# Antibody changes at the surface of holo-[acyl-carrier-protein] synthase

The target is holo-[acyl-carrier-protein] synthase from Gammaproteobacteria.

Target sequence: MMPTGTGIDIVEVERIKTILAQKNGPRFMQKILHASEISECQSYSNQAAYVAKRFAVKEAMAKALGTGIGTQLAFTDMYVEHDALGKPELKFTQDCTQRLNLQDKHVLLSIADEAAYAVAHVMLFAK

Starting antibody Fv, numbered sequentially along each chain: VH: QVHLQQSGAELLRPGTSVKMSCKASGYTFTDYELGWTKQRPGHGLEWIGDILPALDVINYNEKFKGKATLTADKSSSTAYMQFSSLTSEDSAIYYCARELPDPDDPDDKEYWGQGTSVTVSS VL: DIILTQDELSNPVTSGESVSISCRSSKSLLNYKGENELNWFLQRPGQSPQLLIYLASRRYSGVSDRFSGSGSGTDFTLEISRVKAEDVGVYYCQQEYSAPITFGGGTKLEIK

Predicted complex (target, then binder):
Amino acid sequence: MMPTGTGIDIVEVERIKTILAQKNGPRFMQKILHASEISECQSYSNQAAYVAKRFAVKEAMAKALGTGIGTQLAFTDMYVEHDALGKPELKFTQDCTQRLNLQDKHVLLSIADEAAYAVAHVMLFAK
Amino acid sequence: QVHLQQSGAELLRPGTSVKMSCKASGYTFTDYELGWTKQRPGHGLEWIGDILPALDVINYNEKFKGKATLTADKSSSTAYMQFSSLTSEDSAIYYCARELPDPDDPDDKEYWGQGTSVTVSS
Amino acid sequence: DIILTQDELSNPVTSGESVSISCRSSKSLLNYKGENELNWFLQRPGQSPQLLIYLASRRYSGVSDRFSGSGSGTDFTLEISRVKAEDVGVYYCQQEYSAPITFGGGTKLEIK
């Protein structure tokens, strides 16, 4: 089985922190996070790290597809859940799944971070 | 001090395009959203979209998708807006503006550029 | 889209009087942090807009204490005390609660 796409992205956490501290921080969160992620993020003490990881994931997915972020794939079309072992899984809205035929793909996600950076890698395989 | 210097007035013909600029100084250009607003004579203000240069995050008012293109050159701290397929309804003053800084910012008297007047003649 | 409605002032204002300018929103502007995403701008003749008030009630640095904002949810007010000639212009409210960002139609302040 050969991968059909791959994407990687790295995000500086301090840059996200600066943006979230601005008056428009709440509107920026609405641009990047799915509604479920906004709710989850409110319980985290380090919201900048949370948002940085989600941004990296969504950019990595856009790179893996080759679409970029836009009309076919928006930031809010995507959200991250974790399985029972804590493994991150990338999920999509129903409309996005149908639009991009994501039901025909395996989407594999890995996230890593340090104090200063968040990194995400996405691999795509045909089913 | 924050300062946004916009390009000069344009007189253009219908069906052409225009690219206007907004050069930023007095702050870290890449860390703040920069927005664009249209004001037609005798009308109020209409938001076109914004761009966050550090992350290349761009949002458009749906009304201007396909019409406006926002870009930024980080090395020159300059944002650009291009309008395509000009009509007389595009005749307006166009402002760039930096989104409000940190609520604890001490003093910032320059939020908006001076405006670029665009006139589309027949 | 969120519609912001501003009433007109009926007559030019006498210098030294106080004036109230209203802004009504078609939807609540209260965000998940409990902040009202409503701003006030002044555009003096021939000038670009100038920020006066943000988050409904917070006066931006360098803005005279004669300006104050109040209100929550859908109803907001800008108060201008001891109106001066330099206050002449058009006052706009703006919401940043959700895209597209929208502005009120403006309220023109004139002095007799």
């Amino acid at each position: 089985m050969m991968p059909t796409g791959t994407g990687i992205d790295i995000v500086e956490v301090e840059r996200i922190k600066t943006i979230l501290a601005q008056k428009n921080g709440p509107r920026f969160m609405q641009k990047i996070l799915h509604a479920s992620e906004i709710s989850e993020c409110q319980s985290y003490s380090n919201q900048a790290a949370y948002v940085a990881k989600r941004f990296a994931v969504k950019e990595a997915m856009a790179k893996a597809l080759g679409t970029g972020i836009g009309t076919q794939l928006a930031f809010t079309d995507m959200y991250v859940e974790h399985d029972a072992l804590g493994k991150p899984e990338l999920k999509f809205t129903q409309d996005c799944t149908q639009r991009l035929n994501l039901q025909d793909k395996h989407v594999l996600l890995s996230i890593a971070d340090e104090a200063a950076y968040a990194v995400a890698h996405v691999m795509l395989f045909a089913k | 001090q924050v300062h946004l210097q916009q390009s000069g007035a344009e007189l253009l013909r219908p069906g052409t395009s225009v690219k206007m600029s907004c050069k930023a100084s007095g702050y870290t250009f890449t860390d703040y959203e920069l927005g664009w607003t249209k004001q037609r004579p005798g009308h109020g203000l209409e938001w076109i979209g914004d761009i966050l240069p550090a992350l290349d995050v761009i949002n458009y008012n749906e009304k201007f998708k396909g019409k406006a293109t926002l870009t930024a050159d980080k090395s020159s701290s300059t944002a650009y807006m291009q309008f395509s397929s000009l009509t007389s309804e595009d005749s307006a003053i166009y402002y760039c503006a930096r989104e409000l800084p940190d609520p604890d910012d001490p003093d910032d008297k320059e939020y908006w550029g001076q405006g670029t007047s665009v006139t589309v003649s027949s | 889209d969120i519609i912001l409605t501003q009433d007109e002032l009926s007559n030019p204002v006498t210098s030294g009087e106080s004036v109230s300018i209203s802004c009504r929103s078609s939807k609540s502007l209260l965000n998940y942090k409990g902040e009202n995403e409503l701003n006030w701008f002044l555009q003096r003749p021939g000038q670009s807009p100038q920020l006066l008030i943000y988050l409904a009630s917070r006066r931006y640095s360098g803005v005279s204490d004669r300006f104050s904002g109040s209100g929550s949810g859908t109803d907001f007010t800008l108060e201008i005390s001891r109106v001066k000639a330099e206050d002449v212009g058009v006052y706009y409210c703006q919401q940043e609660y959700s895209a597209p960002i929208t502005f009120g139609g403006g309220t023109k302040l004139e002095i007799k």

All structures and binding effects here are computed, and confirming them would take experiments.

## Heavy-chain loops and the target's helices

What happens when heavy-chain Leu55 changes to Phe and light-chain Glu37 to Pro?

The mutant is predicted to bind far worse than the starting antibody, which remains the working design. Leu55, in CDR-H2, rests against target Arg15, Phe28 and Phe55, while Glu37 grazes target Lys23 and Pro26. A larger ring might crowd the interface, or proline might distort CDR-L1, but the mutant yields no reliable bound structure to check.

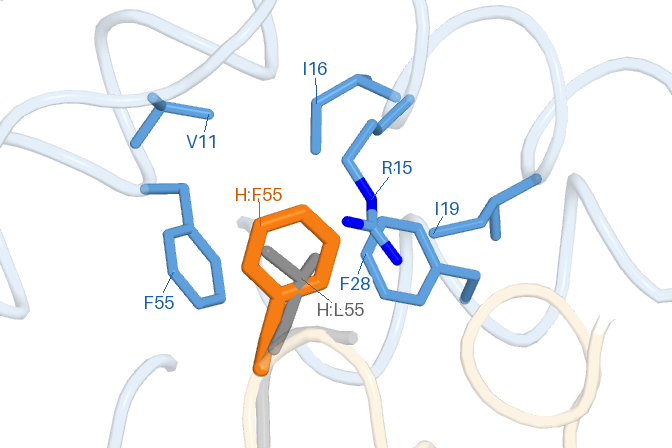
Heavy-chain Leu55 to Phe, with the old side chain gray, the new one orange, and target residues, including Arg15, Phe28 and Phe55, blue. Throughout, dashed lines are the polar contacts of just the one model drawn; the discussion ignores those that don't recur across predictions.

How does heavy-chain Asp31 to Ser fare with heavy-chain Asp102 to Asn?

Predicted binding is stronger, and both changes enter the working design. Ser31, in CDR-H1, keeps a backbone hydrogen bond to target Gln22 but gives up aspartate's salt bridge to target Arg15. Position 102 has no persistent partner before or after, so the contacts leave the gain unexplained.

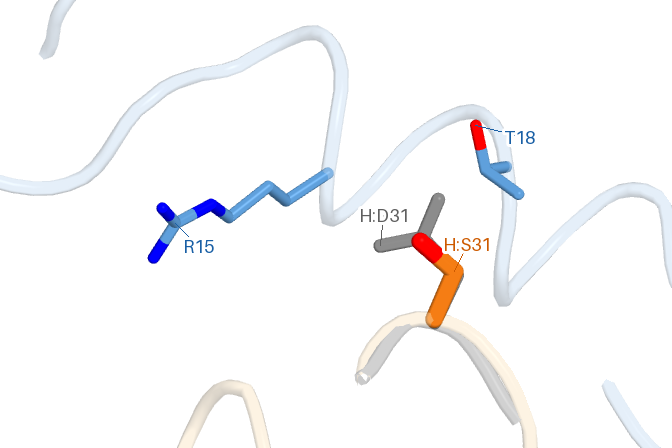
Heavy-chain Asp31 to Ser, near target Arg15 and Thr18.

What follows from heavy-chain Asp56 to Ser and light-chain Ile101 to Leu?

This mutant is predicted to bind much worse. Asp56 has no lasting target contact, whereas Ile101, in CDR-L3, lies against target Arg27. Leucine's different branching may fit poorly, or Asp56 may support CDR-H2. The modelled complex is too uncertain to say.

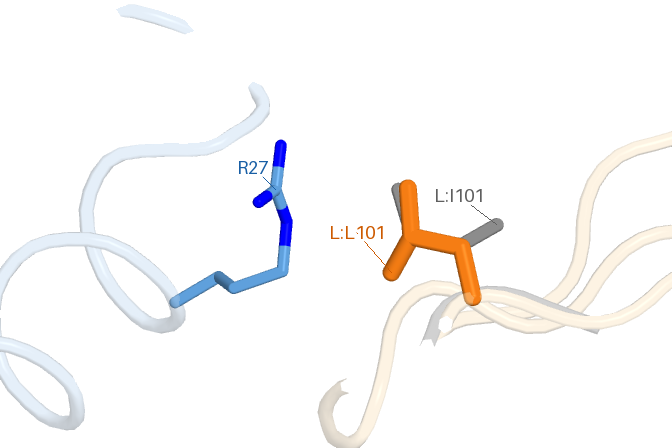
Light-chain Ile101 to Leu, beside target Arg27.

## Around target Lys23, Arg27 and Lys31

Does binding shift with heavy-chain Pro101 to Lys and light-chain Glu96 to Asp?

Predicted binding is about the same, and neither change is kept. Lys101, in CDR-H3, preserves the packing on target Gln22 and the backbone hydrogen bond with target Lys23. The shorter Asp96, in CDR-L3, retains a salt bridge to Lys23 but loses that to target Arg27. Elsewhere, heavy-chain Ser31, Tyr32 and Leu52 lose contacts, while heavy-chain Val57 reaches target Lys31.

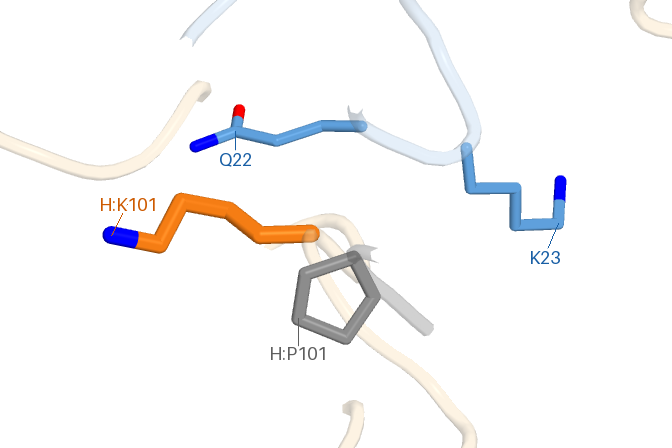
Heavy-chain Pro101 to Lys, beside target Gln22 and Lys23.

What about heavy-chain Glu99 to Gln with light-chain Glu96 to Ser?

Predicted binding is far weaker. In the working design, each glutamate forms salt bridges with target Lys23 and Arg27. The mutant cannot be placed confidently on the target, plausibly because neutral side chains no longer offset that positive charge.

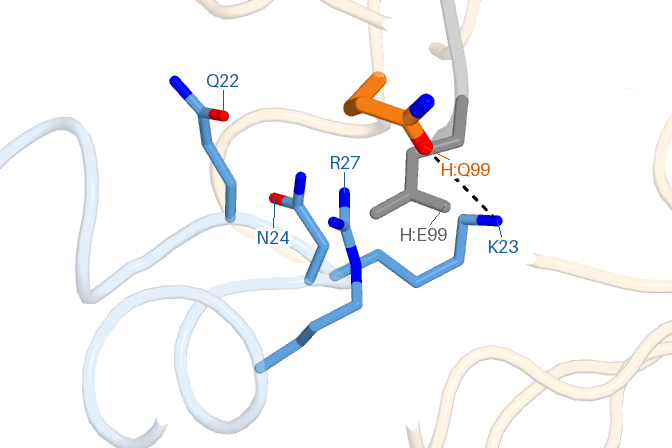
Heavy-chain Glu99 to Gln, near target Lys23, Asn24 and Arg27.

And if light-chain Glu96 to Ser accompanies heavy-chain Pro101 to Lys?

The pair is predicted to bind worse. Lys101 behaves as before, with the same losses elsewhere, but Ser96 forms no salt bridge and only brushes target Arg27. The earlier Lys101 mutant differs only in having Asp96 and holds level, which suggests that negative charge matters here.

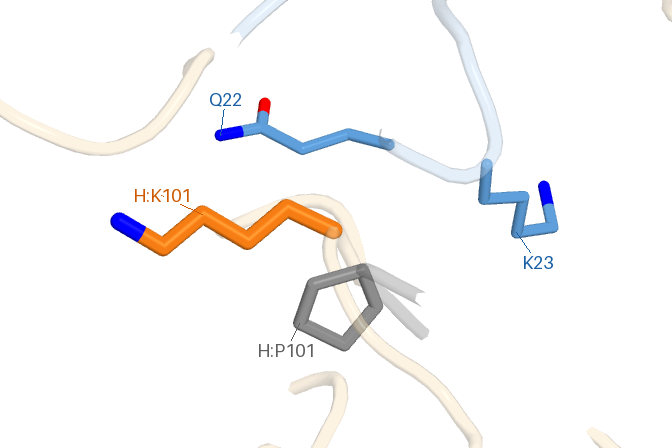
Heavy-chain Pro101 to Lys, with target Gln22 and Lys23.

What comes of heavy-chain Glu33 to Asp together with light-chain Glu96 to Ser?

The result is much weaker predicted binding. Glu33, in CDR-H1, hydrogen-bonds to target Asn24 and forms salt bridges with target Arg27 and Lys31. Aspartate may fall short of these partners, compounding the loss of charge at position 96, though no dependable structure emerges.

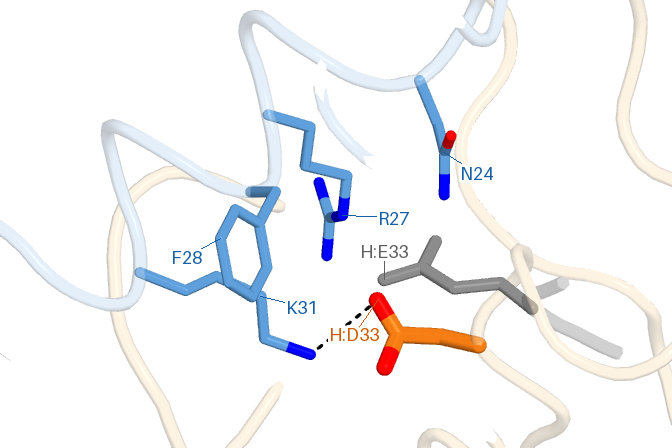
Heavy-chain Glu33 to Asp, among target Asn24, Arg27 and Lys31.

How do heavy-chain Glu33 to Phe and light-chain Lys33 to Phe perform?

The mutant is predicted to bind far worse. Phenylalanine cannot supply Glu33's polar bonds, and it also replaces a CDR-L1 lysine that leans on target Pro26. Without a trustworthy complex, the lost acid is only a likely cause.

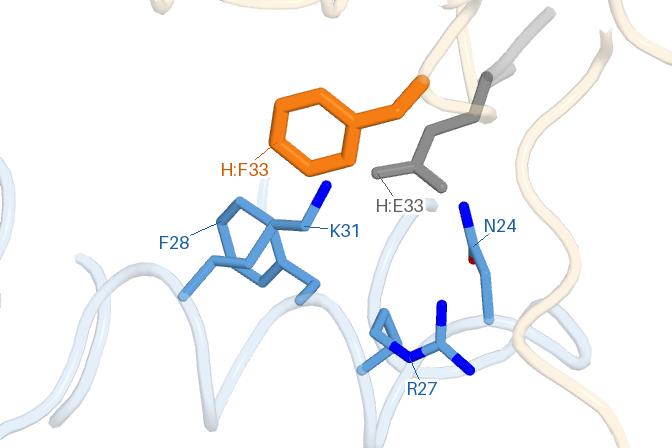
Heavy-chain Glu33 to Phe, among target Asn24, Arg27 and Lys31.

What is the effect of heavy-chain Asn59 to Asp and heavy-chain Pro101 to Gly?

The mutant is predicted to bind far better and becomes the working design. Asp59, in CDR-H2, still lies against target Lys31 and adds a salt bridge to target Arg27, which lets go of heavy-chain Glu99 and light-chain Glu96. Gly101 loses the packing on target Gln22 but keeps the backbone bond with target Lys23. The new charge, a more flexible CDR-H3, or both could be responsible.

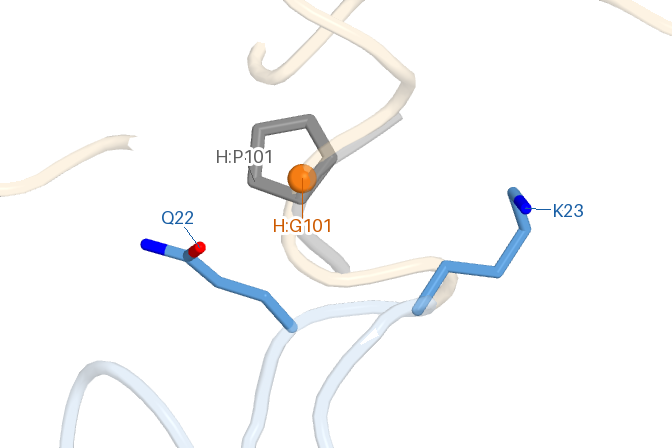
Heavy-chain Pro101 to Gly, beside target Gln22 and Lys23.

## CDR-H2 and the surface around target Phe28

Where do heavy-chain Tyr32 to Glu and heavy-chain Leu52 to Pro lead?

Predicted binding becomes much weaker. Tyr32 rests on target Gln22, and Leu52 on target Ile19 and Phe28, but neither replacement holds a contact. Heavy-chain Glu33 and Asp50 also lose polar bonds, although heavy-chain Glu99 regains target Arg27. Lost packing and a proline-distorted loop are plausible causes.

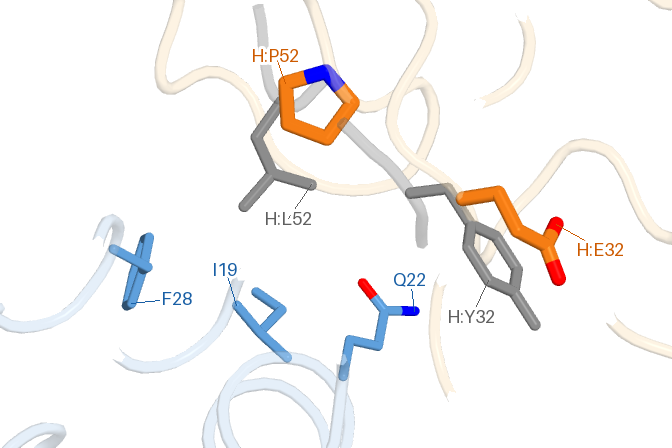
Heavy-chain Leu52 to Pro and Tyr32 to Glu, near target Ile19, Gln22 and Phe28.

What if heavy-chain Asp59 returns to Asn while light-chain Glu96 changes to Ser?

This combination is predicted to bind far worse. Asn59 stays against target Lys31 without the salt bridge to target Arg27, and Ser96 forfeits the bridge to target Lys23. Polar but uncharged side chains appear to be poor substitutes for this pair of acids.

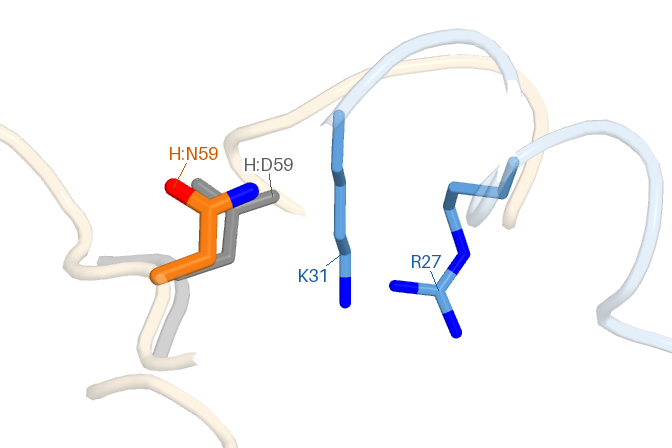
Heavy-chain Asp59 to Asn, beside target Arg27 and Lys31.

Do heavy-chain Ser31 to Ala and heavy-chain Val57 to Ile make a difference?

Predicted binding is essentially unchanged, so the working design stands. Ala31 keeps the backbone hydrogen bond to target Gln22, which needs no serine hydroxyl. Ile57 still meets target Phe28, Phe55 and Phe75, though no longer Ile32, suggesting that this hydrophobic patch accepts either branched side chain.

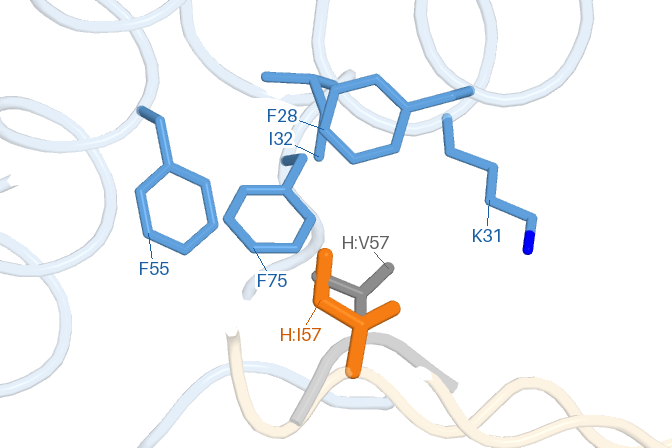
Heavy-chain Val57 to Ile, near target Phe28, Ile32, Phe55 and Phe75.

## The CDR3 loops and their neighbours

How does heavy-chain Asn102 to Asp combine with light-chain Glu96 to Leu?

The mutant is predicted to bind much worse. Leu96 only skims target Lys23 and Arg27 and cannot replace the salt bridge to Lys23. Asp102 loses faint contact with target Ala21 and Gln22. The missing bridge fits the earlier serine results, but the reversal at 102 may contribute.

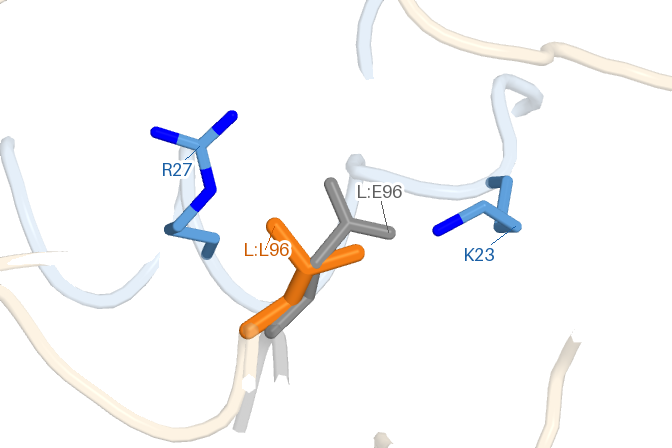
Light-chain Glu96 to Leu, beside target Lys23 and Arg27.

What results from heavy-chain Gly101 to Lys and light-chain Glu37 to Asp?

Predicted binding is weaker. Lys101 restores packing on target Gln22, while the shorter Asp37 loses its slight touch on the target. As in the other Lys101 mutants, heavy-chain Ser31 and Tyr32 release Gln22, and heavy-chain Leu52 leaves target Ile19. Lysine may shift the heavy chain, although one such mutant held level despite these losses.

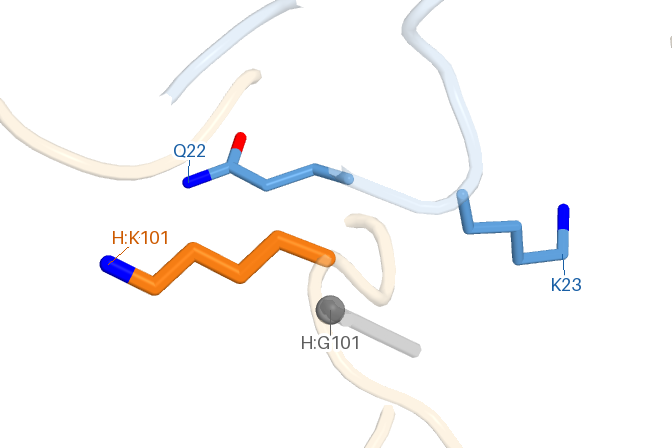
Heavy-chain Gly101 to Lys, beside target Gln22 and Lys23.

How does the antibody respond to heavy-chain Glu99 to Asp and light-chain Tyr97 to Asn?

It is predicted to bind better, and both changes are carried forward. Position 99 only grazes the target before and after, and Asn97 keeps the backbone hydrogen bond to target Gln30. The benefit may be indirect: light-chain Glu37 gains a salt bridge to target Lys23, and light-chain Tyr32 settles against Gln30. Neither change can be credited alone.

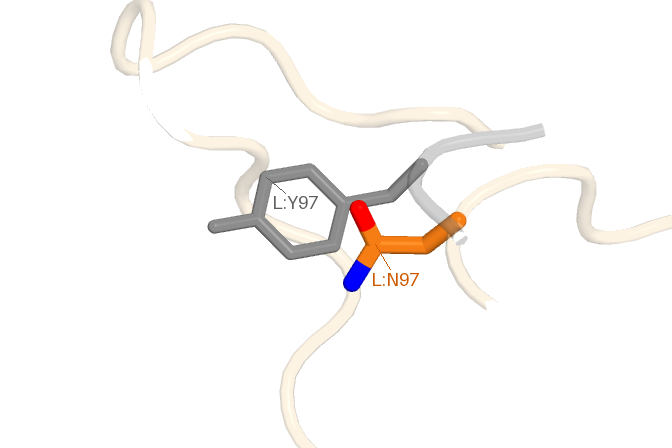
Light-chain Tyr97 to Asn, with no target residue near enough to show.

What do heavy-chain Asp59 to Pro and light-chain Asn39 to Tyr do?

They make predicted binding far weaker. Proline removes the acid paired with target Arg27 and may strain CDR-H2, while tyrosine adds bulk where Asn39 just reaches target Lys23. No reliable bound arrangement is found, so the cause stays open.

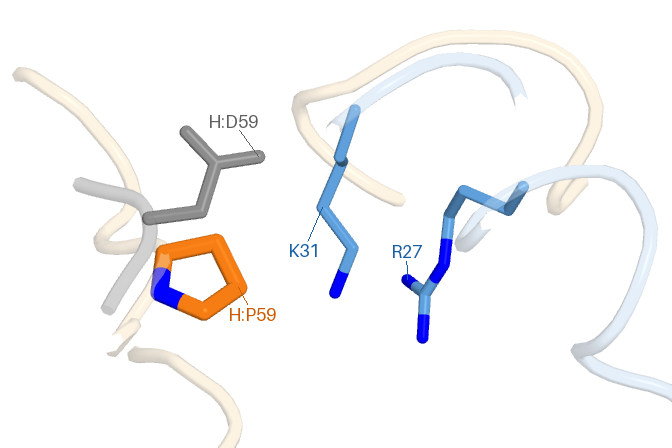
Heavy-chain Asp59 to Pro, beside target Arg27 and Lys31.

What happens with heavy-chain Leu100 to Glu and heavy-chain Pro103 to Tyr?

The mutant is predicted to bind much worse. Both original residues press against target Lys23. Tyr103 still does, but Glu100 hardly touches it, and the bonds from light-chain Glu37 to Lys23 and light-chain Asn97 to target Gln30 disappear. The lysine's hydrocarbon stem may need a nonpolar neighbour more than its tip needs another acid.

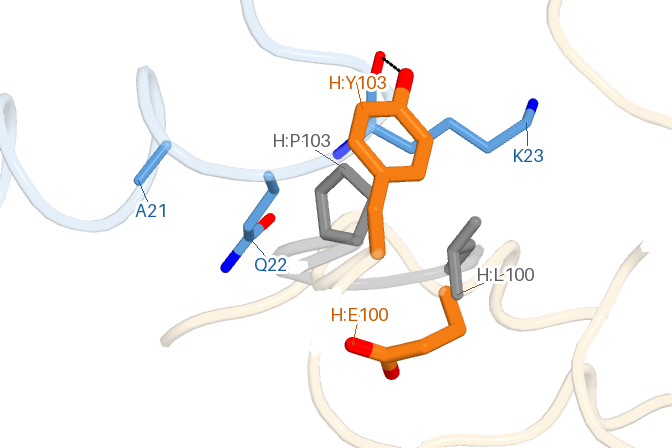
Heavy-chain Leu100 to Glu and Pro103 to Tyr, near target Ala21, Gln22 and Lys23.

## The whole interface

The best design combines heavy-chain Asp31 to Ser, Asn59 to Asp, Glu99 to Asp, Pro101 to Gly and Asp102 to Asn with light-chain Tyr97 to Asn. It is predicted to bind far better than the starting antibody.

Its sequence: VH: QVHLQQSGAELLRPGTSVKMSCKASGYTFTSYELGWTKQRPGHGLEWIGDILPALDVIDYNEKFKGKATLTADKSSSTAYMQFSSLTSEDSAIYYCARDLGNPDDPDDKEYWGQGTSVTVSS VL: DIILTQDELSNPVTSGESVSISCRSSKSLLNYKGENELNWFLQRPGQSPQLLIYLASRRYSGVSDRFSGSGSGTDFTLEISRVKAEDVGVYYCQQENSAPITFGGGTKLEIK

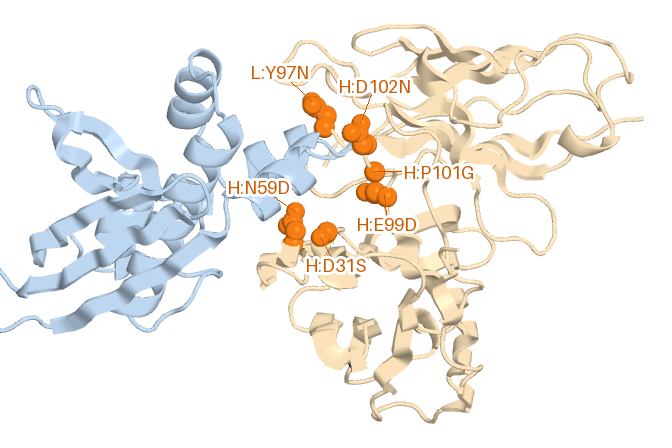
The final complex, with the target pale blue, the antibody pale orange and the changed side chains as orange spheres.

The predictions favor well-placed acids facing the target's basic residues: heavy-chain Glu33 and Asp50 for Arg27 and Lys31, heavy-chain Asp59 for Arg27, and light-chain Glu37 and Glu96 for Lys23. Heavy-chain Leu100 and Pro103 give that lysine nonpolar cover, while heavy-chain Gly101 bonds to its backbone.

They also favor aliphatic side chains at heavy-chain 52, 55 and 57, against target Ile19, Phe28, Phe55 and Phe75, with valine or isoleucine accepted at 57. Light-chain Tyr32, never varied, provides broad packing around target Pro26 and Gln30.

The clearest thing to avoid is a neutral residue at light-chain 96. Predicted binding also suffers in mutants that replace heavy-chain Glu33, Asp59 or Leu100, enlarge heavy-chain Leu55, alter light-chain Ile101, or introduce proline at the interface, though each of these changes comes paired with another.